An arginine on a strand of the target, an MmcQ/YjbR family DNA-binding protein from Actinomycetes, stands out in a site rich in acidic residues. The binder is an antibody Fv. All structures and binding outcomes here are computed predictions, not experimental measurements.

Target: MADVSDGGVDADEVLRLIGGLAGVERHQSREDVAFRVRGKGFAYLSEDGETLVVKATRDEQAALVLDNPVAYERSHCSGRFGWVLVRLAHVPPDELAELVTEAWLLTAPRRLTAGRPDAVG

Starting Fv: VH: QVQLVQSGAEVKKPGASVKVSCKASGYTFTKRTIHWVRQAPGQGLEWMGRISPKSGRKKYAPRLQDRVTMTRDTSTSTVYMELSSLRSEDTAVYYCARARLTSIDYWGQGTTVTVSS VL: DVVMTQSPLSLPVTLGQPASISCKSSQSIVELGWDLYVNWFQQRPGQSPRRLIYEVSKRSSGVPDRFSGSGSGTDFTLKISRVEAEDVGVYYCMQNLYSPYTFGQGTRLEIK

The predicted pose of the binder on its target:
Amino acid sequence: MADVSDGGVDADEVLRLIGGLAGVERHQSREDVAFRVRGKGFAYLSEDGETLVVKATRDEQAALVLDNPVAYERSHCSGRFGWVLVRLAHVPPDELAELVTEAWLLTAPRRLTAGRPDAVG
Amino acid sequence: QVQLVQSGAEVKKPGASVKVSCKASGYTFTKRTIHWVRQAPGQGLEWMGRISPKSGRKKYAPRLQDRVTMTRDTSTSTVYMELSSLRSEDTAVYYCARARLTSIDYWGQGTTVTVSS
Amino acid sequence: DVVMTQSPLSLPVTLGQPASISCKSSQSIVELGWDLYVNWFQQRPGQSPRRLIYEVSKRSSGVPDRFSGSGSGTDFTLKISRVEAEDVGVYYCMQNLYSPYTFGQGTRLEIK
Repeated sequence: MADVSDGGVDADEVLRLIGGLAGVERHQSREDVAFRVRGKGFAYLSEDGETLVVKATRDEQAALVLDNPVAYERSHCSGRFGWVLVRLAHVPPDELAELVTEAWLLTAPRRLTAGRPDAVG
Repeated sequence: QVQLVQSGAEVKKPGASVKVSCKASGYTFTKRTIHWVRQAPGQGLEWMGRISPKSGRKKYAPRLQDRVTMTRDTSTSTVYMELSSLRSEDTAVYYCARARLTSIDYWGQGTTVTVSS
Repeated sequence: DVVMTQSPLSLPVTLGQPASISCKSSQSIVELGWDLYVNWFQQRPGQSPRRLIYEVSKRSSGVPDRFSGSGSGTDFTLKISRVEAEDVGVYYCMQNLYSPYTFGQGTRLEIK
């Protein structure tokens, strides 16, 4: 019985990941927990812990849904952004970490992102 | 008026199993997780695990994962915790508790399980 | 597992006097600026636990303002500004960042 693989990412892992990003505020909004930087939202965790909606580009939204429709679904589009609904039970943890970091990079002011060593993204 | 009503006290012999129920009311059952926490006599609190009622997805404390099973029935808004291969050190009050994500906010009345030979 | 260590384990207090309970974690549960993962529960004699404080410092609904929580990193504190007779019971801190979630050993508050 070495592992009980439940796949994906748990809500406490999401909270740790997002809490590691500079300048992030947690805010209860409607039935979600909103994560914002300087008042701008970039990720929304459902209160049941099953889904995370993250900001992405429209191109990345389309690519994620095409490549892994079990884990990723189109949420909505807003301007140049395409928001991705992530099914936390099915998302690989390293992919979620990248997506959350990229959502934060799209949203945070430059002085918060300038010290980030894992550039690129 | 959130309520978590648990099944009644149980007396079991070592090696048996126990299944405790927890019926939720006063909120949307599928929107909150349910955790199980136990308290041995004169001791502190031990987290046993959690279940998401919407998906049935579970996480168990590693110390108990071989013996604990959590299930739910959304039609009756009820969660179940079953502990197998009971030992005397499993004698405890077993609580179900509702959580917003990972933050426990309401507790059931507790179910006393006594394991004695 | 993250170990939560409370002190004192026994706390006799005179009515009307302040009380303070410390809870220390074996590793930081506040990474990069978030203090969201420590909770305090009160268990009165013969009753189920009741949440007093969540997210380190937020009082639950119906909790008197004489209760306050604070802390960061590894060090967290529950304070009662003026102890009343109804405050008798056992107080537990809990961390909910790293699974398995873990509780302190409990602090028994008694009136002298």

Numbering is sequential along each chain, with no antibody scheme. Binder residues are marked heavy or light, and unmarked residues belong to the target. That arginine, R26, pairs with light E55, while light W34 lies against a hydrophobic patch. Basic heavy-chain residues meet D10, E31 and E47. Each variant is compared with the baseline, the best design so far.

## Variant 1

Heavy R32L and R57Y with light L32F and Y101F: a worse predicted binder. In the baseline, heavy R32 and R57 form salt bridges with E47 and D10, while light L32 and Y101 touch G20 and D12. The variant cannot be placed reliably. Removing two positive charges from an interface with acidic loops is a plausible cost, though no mutation is isolated.

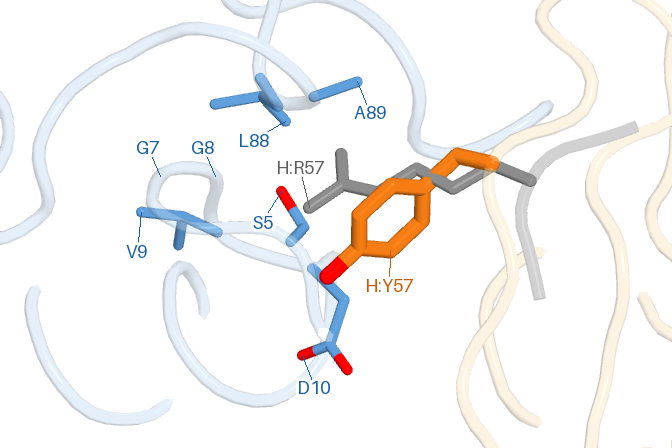
Heavy R57Y near V9, D10 and A89, with the old side chain gray, the new one orange and target residues blue. Here and below, any dashes link polar atoms that lie close in one sampled model; the text goes by what most predictions agree on, which may be fewer bonds.

## Variant 2

Once light W34A and L97W are in the sequence, affinity is expected to be lower. Light W34, in CDR-L1, covers L15, I18, G19, V24 and F35, and light L97 rests on R16. The new contacts are uncertain. Alanine probably leaves the hydrophobic patch uncovered, although added bulk beside R16 may also matter.

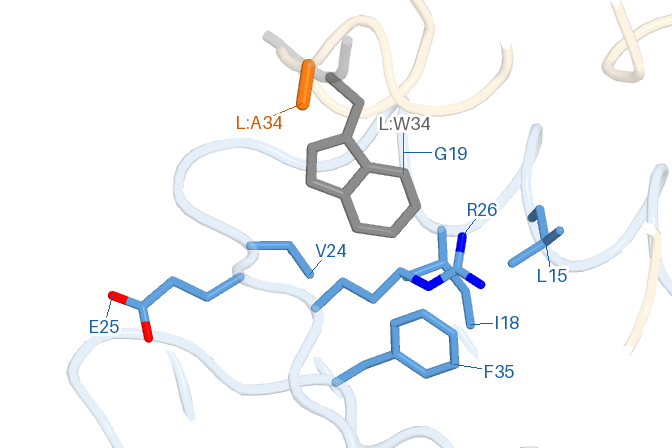
Light W34A, overlaid on the baseline pose, with L15, I18, V24 and F35.

## Variant 3

With heavy L101H and light L97Q, the interface is predicted to bind worse. Heavy L101, in CDR-H3, lies against L45 and E47, and light L97 against R16. Both replacements are more polar and may pack less well, but there is no dependable structure to confirm this.

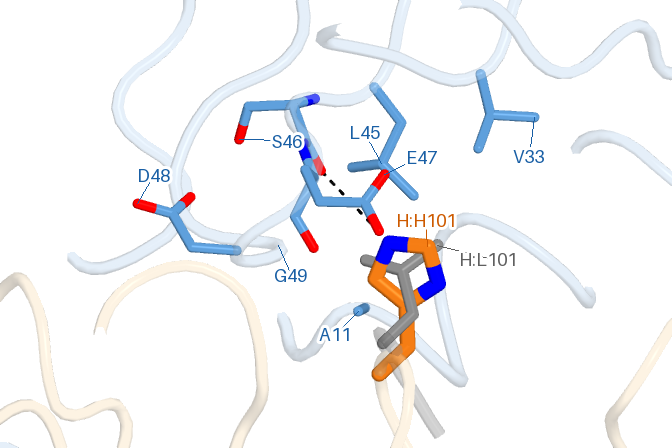
Heavy L101H with A11, V33, L45 and E47.

## Variant 4

The form carrying heavy T30N, R57L and L101R with light L97K is predicted to grip the target far less tightly. Its position is unresolved. Heavy T30 only grazes D48, so the other mutations seem likelier causes: they remove the heavy R57 salt bridge with D10 and put positive charges where leucines meet L45 and R16.

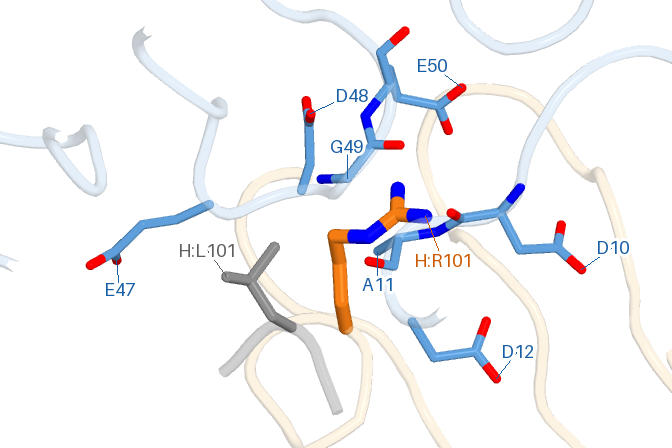
Heavy L101R, overlaid on the baseline pose, with A11, D12, E47 and D48.

## Variant 5

Heavy S52H and R57N with light L32N and S99Y: a worse binder by prediction. In the baseline, heavy S52 hydrogen-bonds to E50, heavy R57 pairs with D10, light L32 touches G20 and the light S99 backbone bonds to D12. No trustworthy arrangement emerges for the variant. Lost charge and crowding at the former serines are both possible causes.

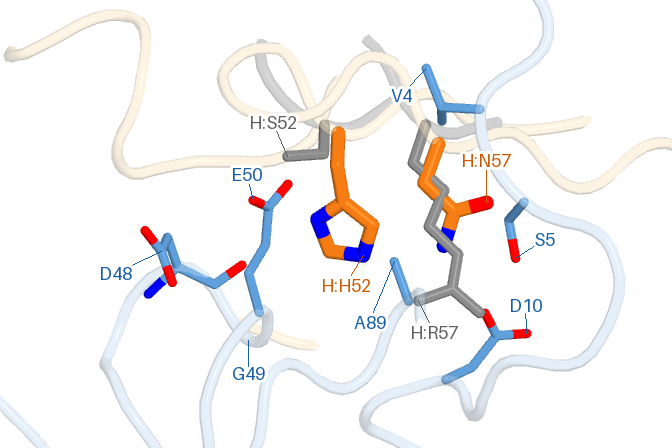
Heavy R57N and S52H with D10, D48, E50 and A89.

## Variant 6

Once light G33S is in the sequence, predicted affinity is far higher. The CDR-L1 glycine has no stable contact. Serine makes a backbone-to-backbone hydrogen bond with G19, bonds to the backbone of L21, G23 and V24, and touches V24. A small hydroxyl side chain appears well suited to the backbone exposed where the target helix turns into a loop. The gain comes despite lost hydrogen bonds from heavy R57, heavy L101 and light W34. This variant replaces the starting design as the baseline.

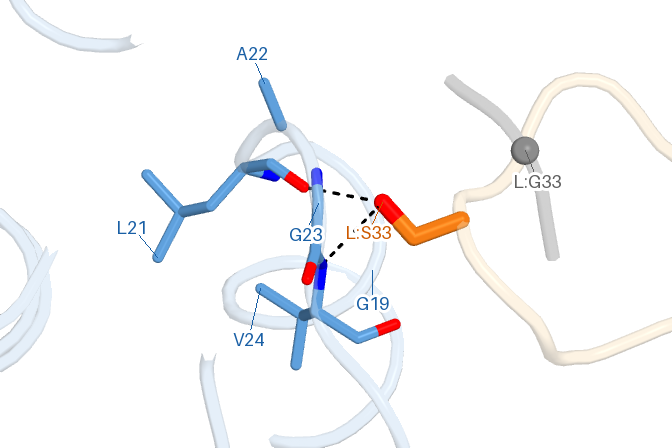
Light G33S with G19, L21, G23 and V24.

## Variant 7

For the heavy L101V and T102E variant, the modelled interface binds far worse. The original residues touch L45 and D12, respectively, and their replacements cannot be located with confidence. Valine may be too short to reach L45, and glutamate may be repelled by D12.

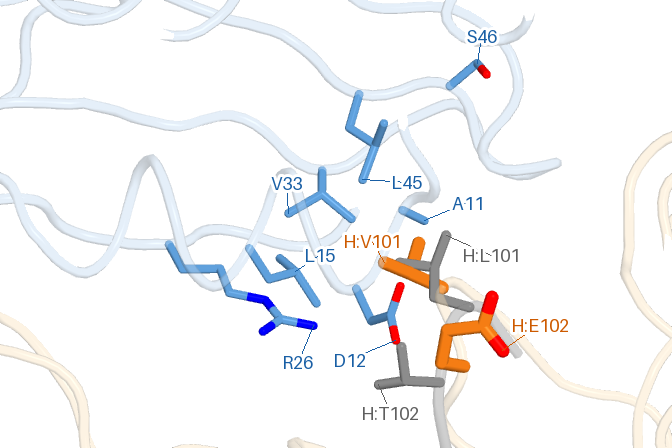
Heavy L101V and T102E with A11, D12, V33 and L45.

## Variant 8

The heavy T102Y form is expected to grip the target about as tightly as the baseline. Threonine touches D12, whereas tyrosine spreads over D10, A11 and D12 and hydrogen-bonds to the A11 backbone. Heavy K31 also gains a salt bridge with E47. The position evidently has room for a ring, but the contacts do not explain the lack of benefit. Threonine stays.

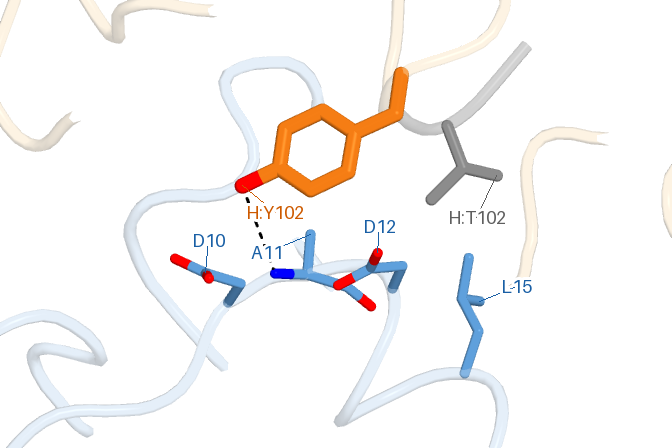
Heavy T102Y with D10, A11 and D12.

## Variant 9

Heavy S52N: essentially no change in predicted binding. Asparagine keeps this CDR-H2 position's hydrogen bond with E50 and adds one to the D48 backbone. Elsewhere, heavy R57 regains its bond to V9, while heavy R100 loses a salt bridge with E47. Gains and losses may cancel, and the mutation is not kept.

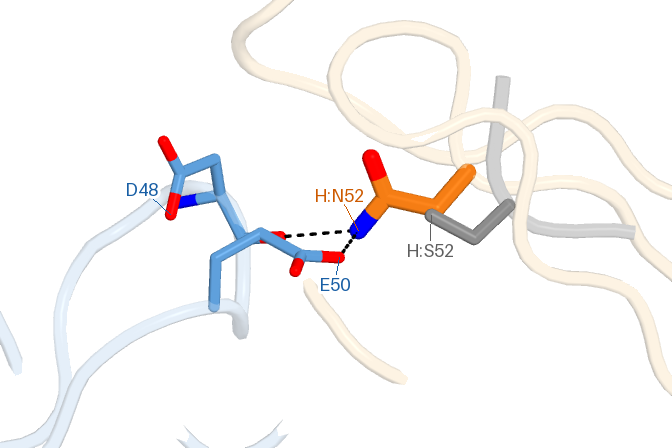
Heavy S52N with D48 and E50.

## Variant 10

With light S33A and E55S in the sequence, computed affinity is far lower. Alanine keeps the backbone bond with G19 but, lacking a hydroxyl, loses the bonds to L21, G23 and V24. Serine at light 55, in CDR-L2, gives up the salt bridge with R26 and finds no steady partner. Either loss could contribute, and their shares cannot be separated.

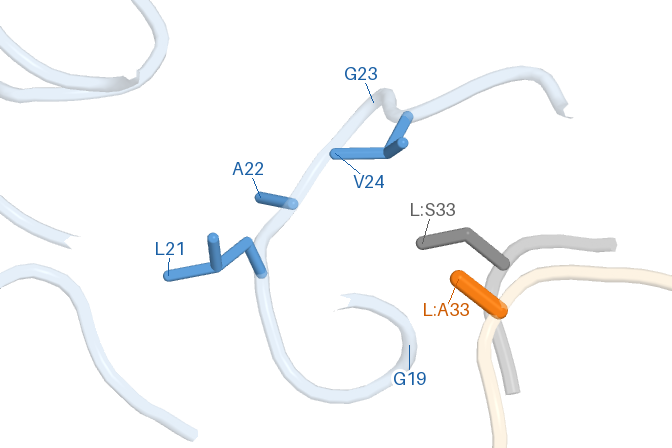
Light S33A with G19, L21, G23 and V24.

## Variant 11

For the heavy K54S and light S33N variant, the interface is predicted to bind much as before. Heavy 54 trades a salt bridge with D48 for a hydrogen bond and no longer touches E50. Light N33 bonds to the backbone of G19, L21 and G23 and still meets V24, suggesting that another small polar residue can stand in for serine. The baseline is unchanged.

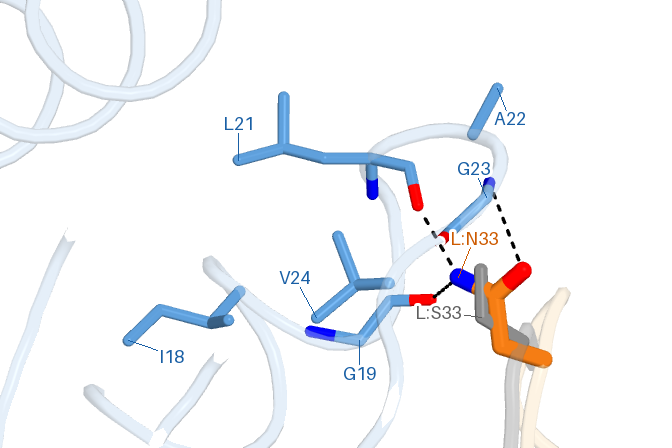
Light S33N with G19, L21, G23 and V24.

## Variant 12

The heavy L101F and light E31L form is predicted to grip the target more tightly. Heavy L101 touches only L45, whereas phenylalanine also reaches A11, L15, V33 and G49. Light E31 has no lasting contact, but leucine lies against R16 and G19 on the helix. Broader nonpolar contact at either position may explain the gain, although salt bridges also shift elsewhere. Both mutations enter the baseline.

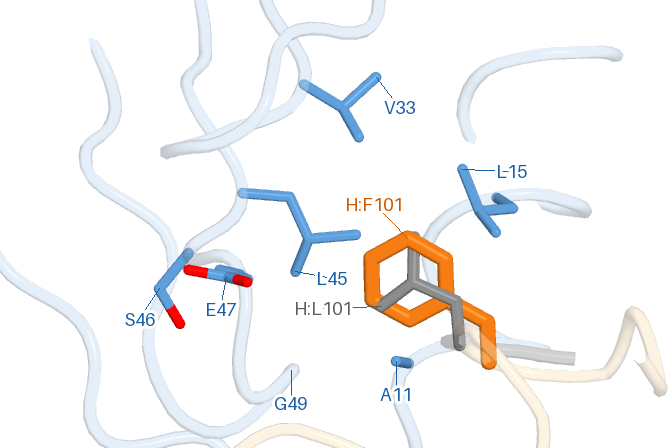
Heavy L101F with A11, L15, V33, L45 and G49.

## Variant 13

Heavy T30I, G56N and K59H with light S33I: a far worse predicted binder. Heavy T30 and G56 have little or no contact in the baseline, while heavy K59 pairs with D12 and E13. The variant's geometry is uncertain, but isoleucine cannot supply the side-chain hydrogen bonds of light S33, and a mostly neutral histidine probably weakens the salt bridges.

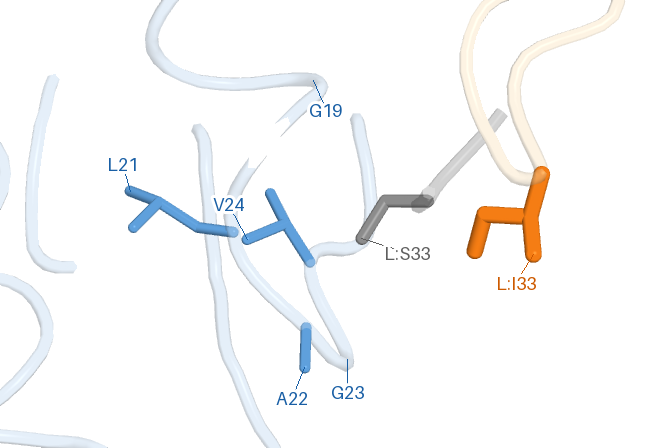
Light S33I with G19, L21, G23 and V24.

## Variant 14

Once heavy K31H and light S33N, W34F and L36Y are present, affinity is expected to be far lower. In the baseline, heavy K31 pairs with E47, light W34 covers the hydrophobic patch and light L36 touches R26. No reliable pose shows what replaces these contacts. Because light S33N is tolerated in variant 11, suspicion falls on the other mutations or on the combination.

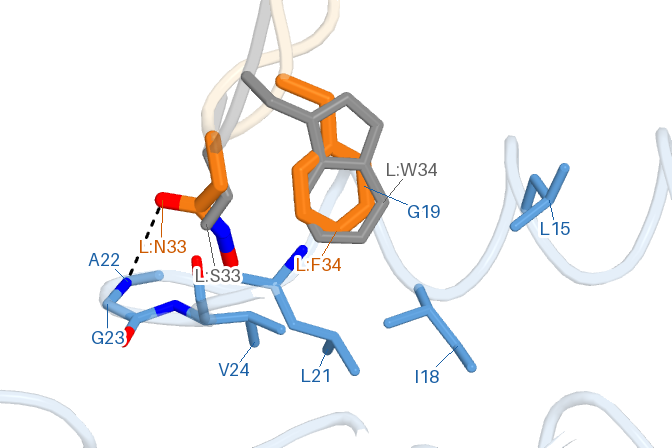
Light W34F and S33N with L15, I18, G19 and V24.

## Variant 15

With heavy F101L and light D35N, Y37F and L97M, the modelled interface binds better. Light Y37 only brushes L15 and R16, whereas phenylalanine settles against L15, a suitably nonpolar partner. Light M97 keeps leucine's contacts with R16, and light 35 has no steady contact before or after. Heavy 101 returns to leucine, touching A11, L45 and E47, and heavy S52 and R57 regain hydrogen bonds with E50 and V9. No single mutation can take the credit, and all four are carried forward.

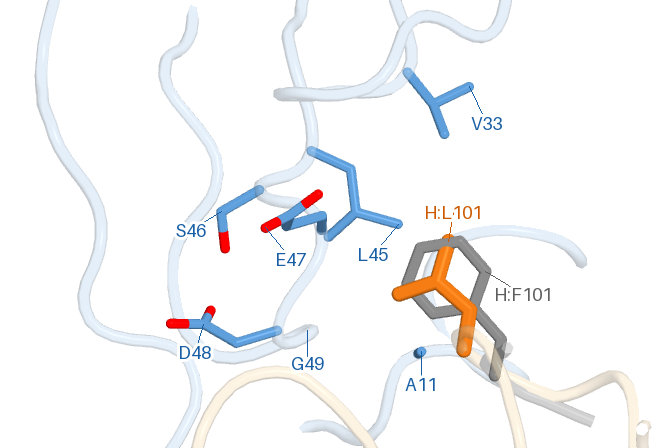
Heavy F101L with A11, V33, L45 and E47.

## Variant 16

The heavy R32K form is predicted to grip the target about as tightly. Lysine preserves this CDR-H1 salt bridge with E47, suggesting that either positive side chain serves. Heavy K31 loses its own bridge with E47, while heavy R57 gains a bond to the G49 backbone. Arginine is retained.

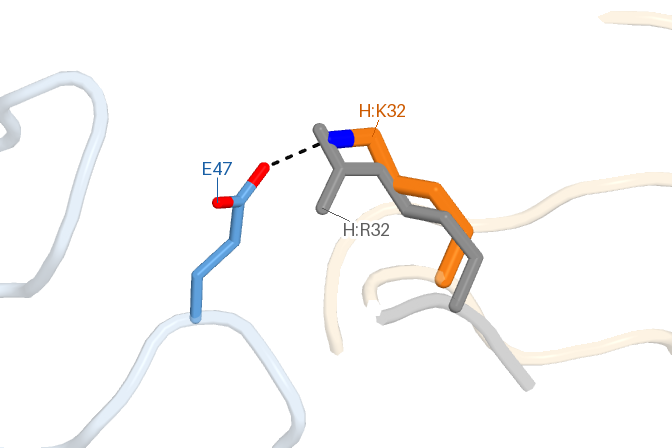
Heavy R32K with E47.

## What the predictions favor

The best design is variant 15, with a confidently modelled interface and far better predicted binding than the start. It carries light E31L, G33S, D35N, Y37F and L97M, and its heavy chain matches the original.

Final Fv: VH: QVQLVQSGAEVKKPGASVKVSCKASGYTFTKRTIHWVRQAPGQGLEWMGRISPKSGRKKYAPRLQDRVTMTRDTSTSTVYMELSSLRSEDTAVYYCARARLTSIDYWGQGTTVTVSS VL: DVVMTQSPLSLPVTLGQPASISCKSSQSIVLLSWNLFVNWFQQRPGQSPRRLIYEVSKRSSGVPDRFSGSGSGTDFTLKISRVEAEDVGVYYCMQNMYSPYTFGQGTRLEIK

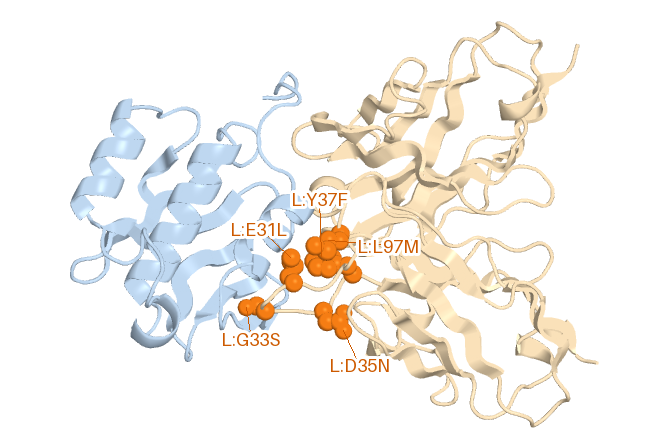
The final complex, with the target pale blue, the binder pale orange and side chains that differ from the start as orange spheres.

The clearest preference is for a small hydrogen-bonding residue at light 33, facing the backbone from G19 to V24. Serine provides the only gain traced to one mutation, and asparagine appears tolerated. Around it, the predictions favor nonpolar cover for the helix and adjoining patch: light W34, together with light L31, F37 and M97, although all are judged only in combinations. Heavy 101 suits leucine or phenylalanine against L45, and heavy 102 accepts threonine or tyrosine.

The favored designs also match the target's charges. Basic residues at heavy 31, 32, 50, 57 and 59 face E47, D10 and D12, a small polar residue at heavy 52 bonds to E50, and light E55 pairs with R26. With the caution that every losing variant has several mutations, the predictions argue against removing those charges, shrinking light W34, making light 33 nonpolar, putting a polar, charged or shorter residue at heavy 101, or placing an acid at heavy 102 beside D12.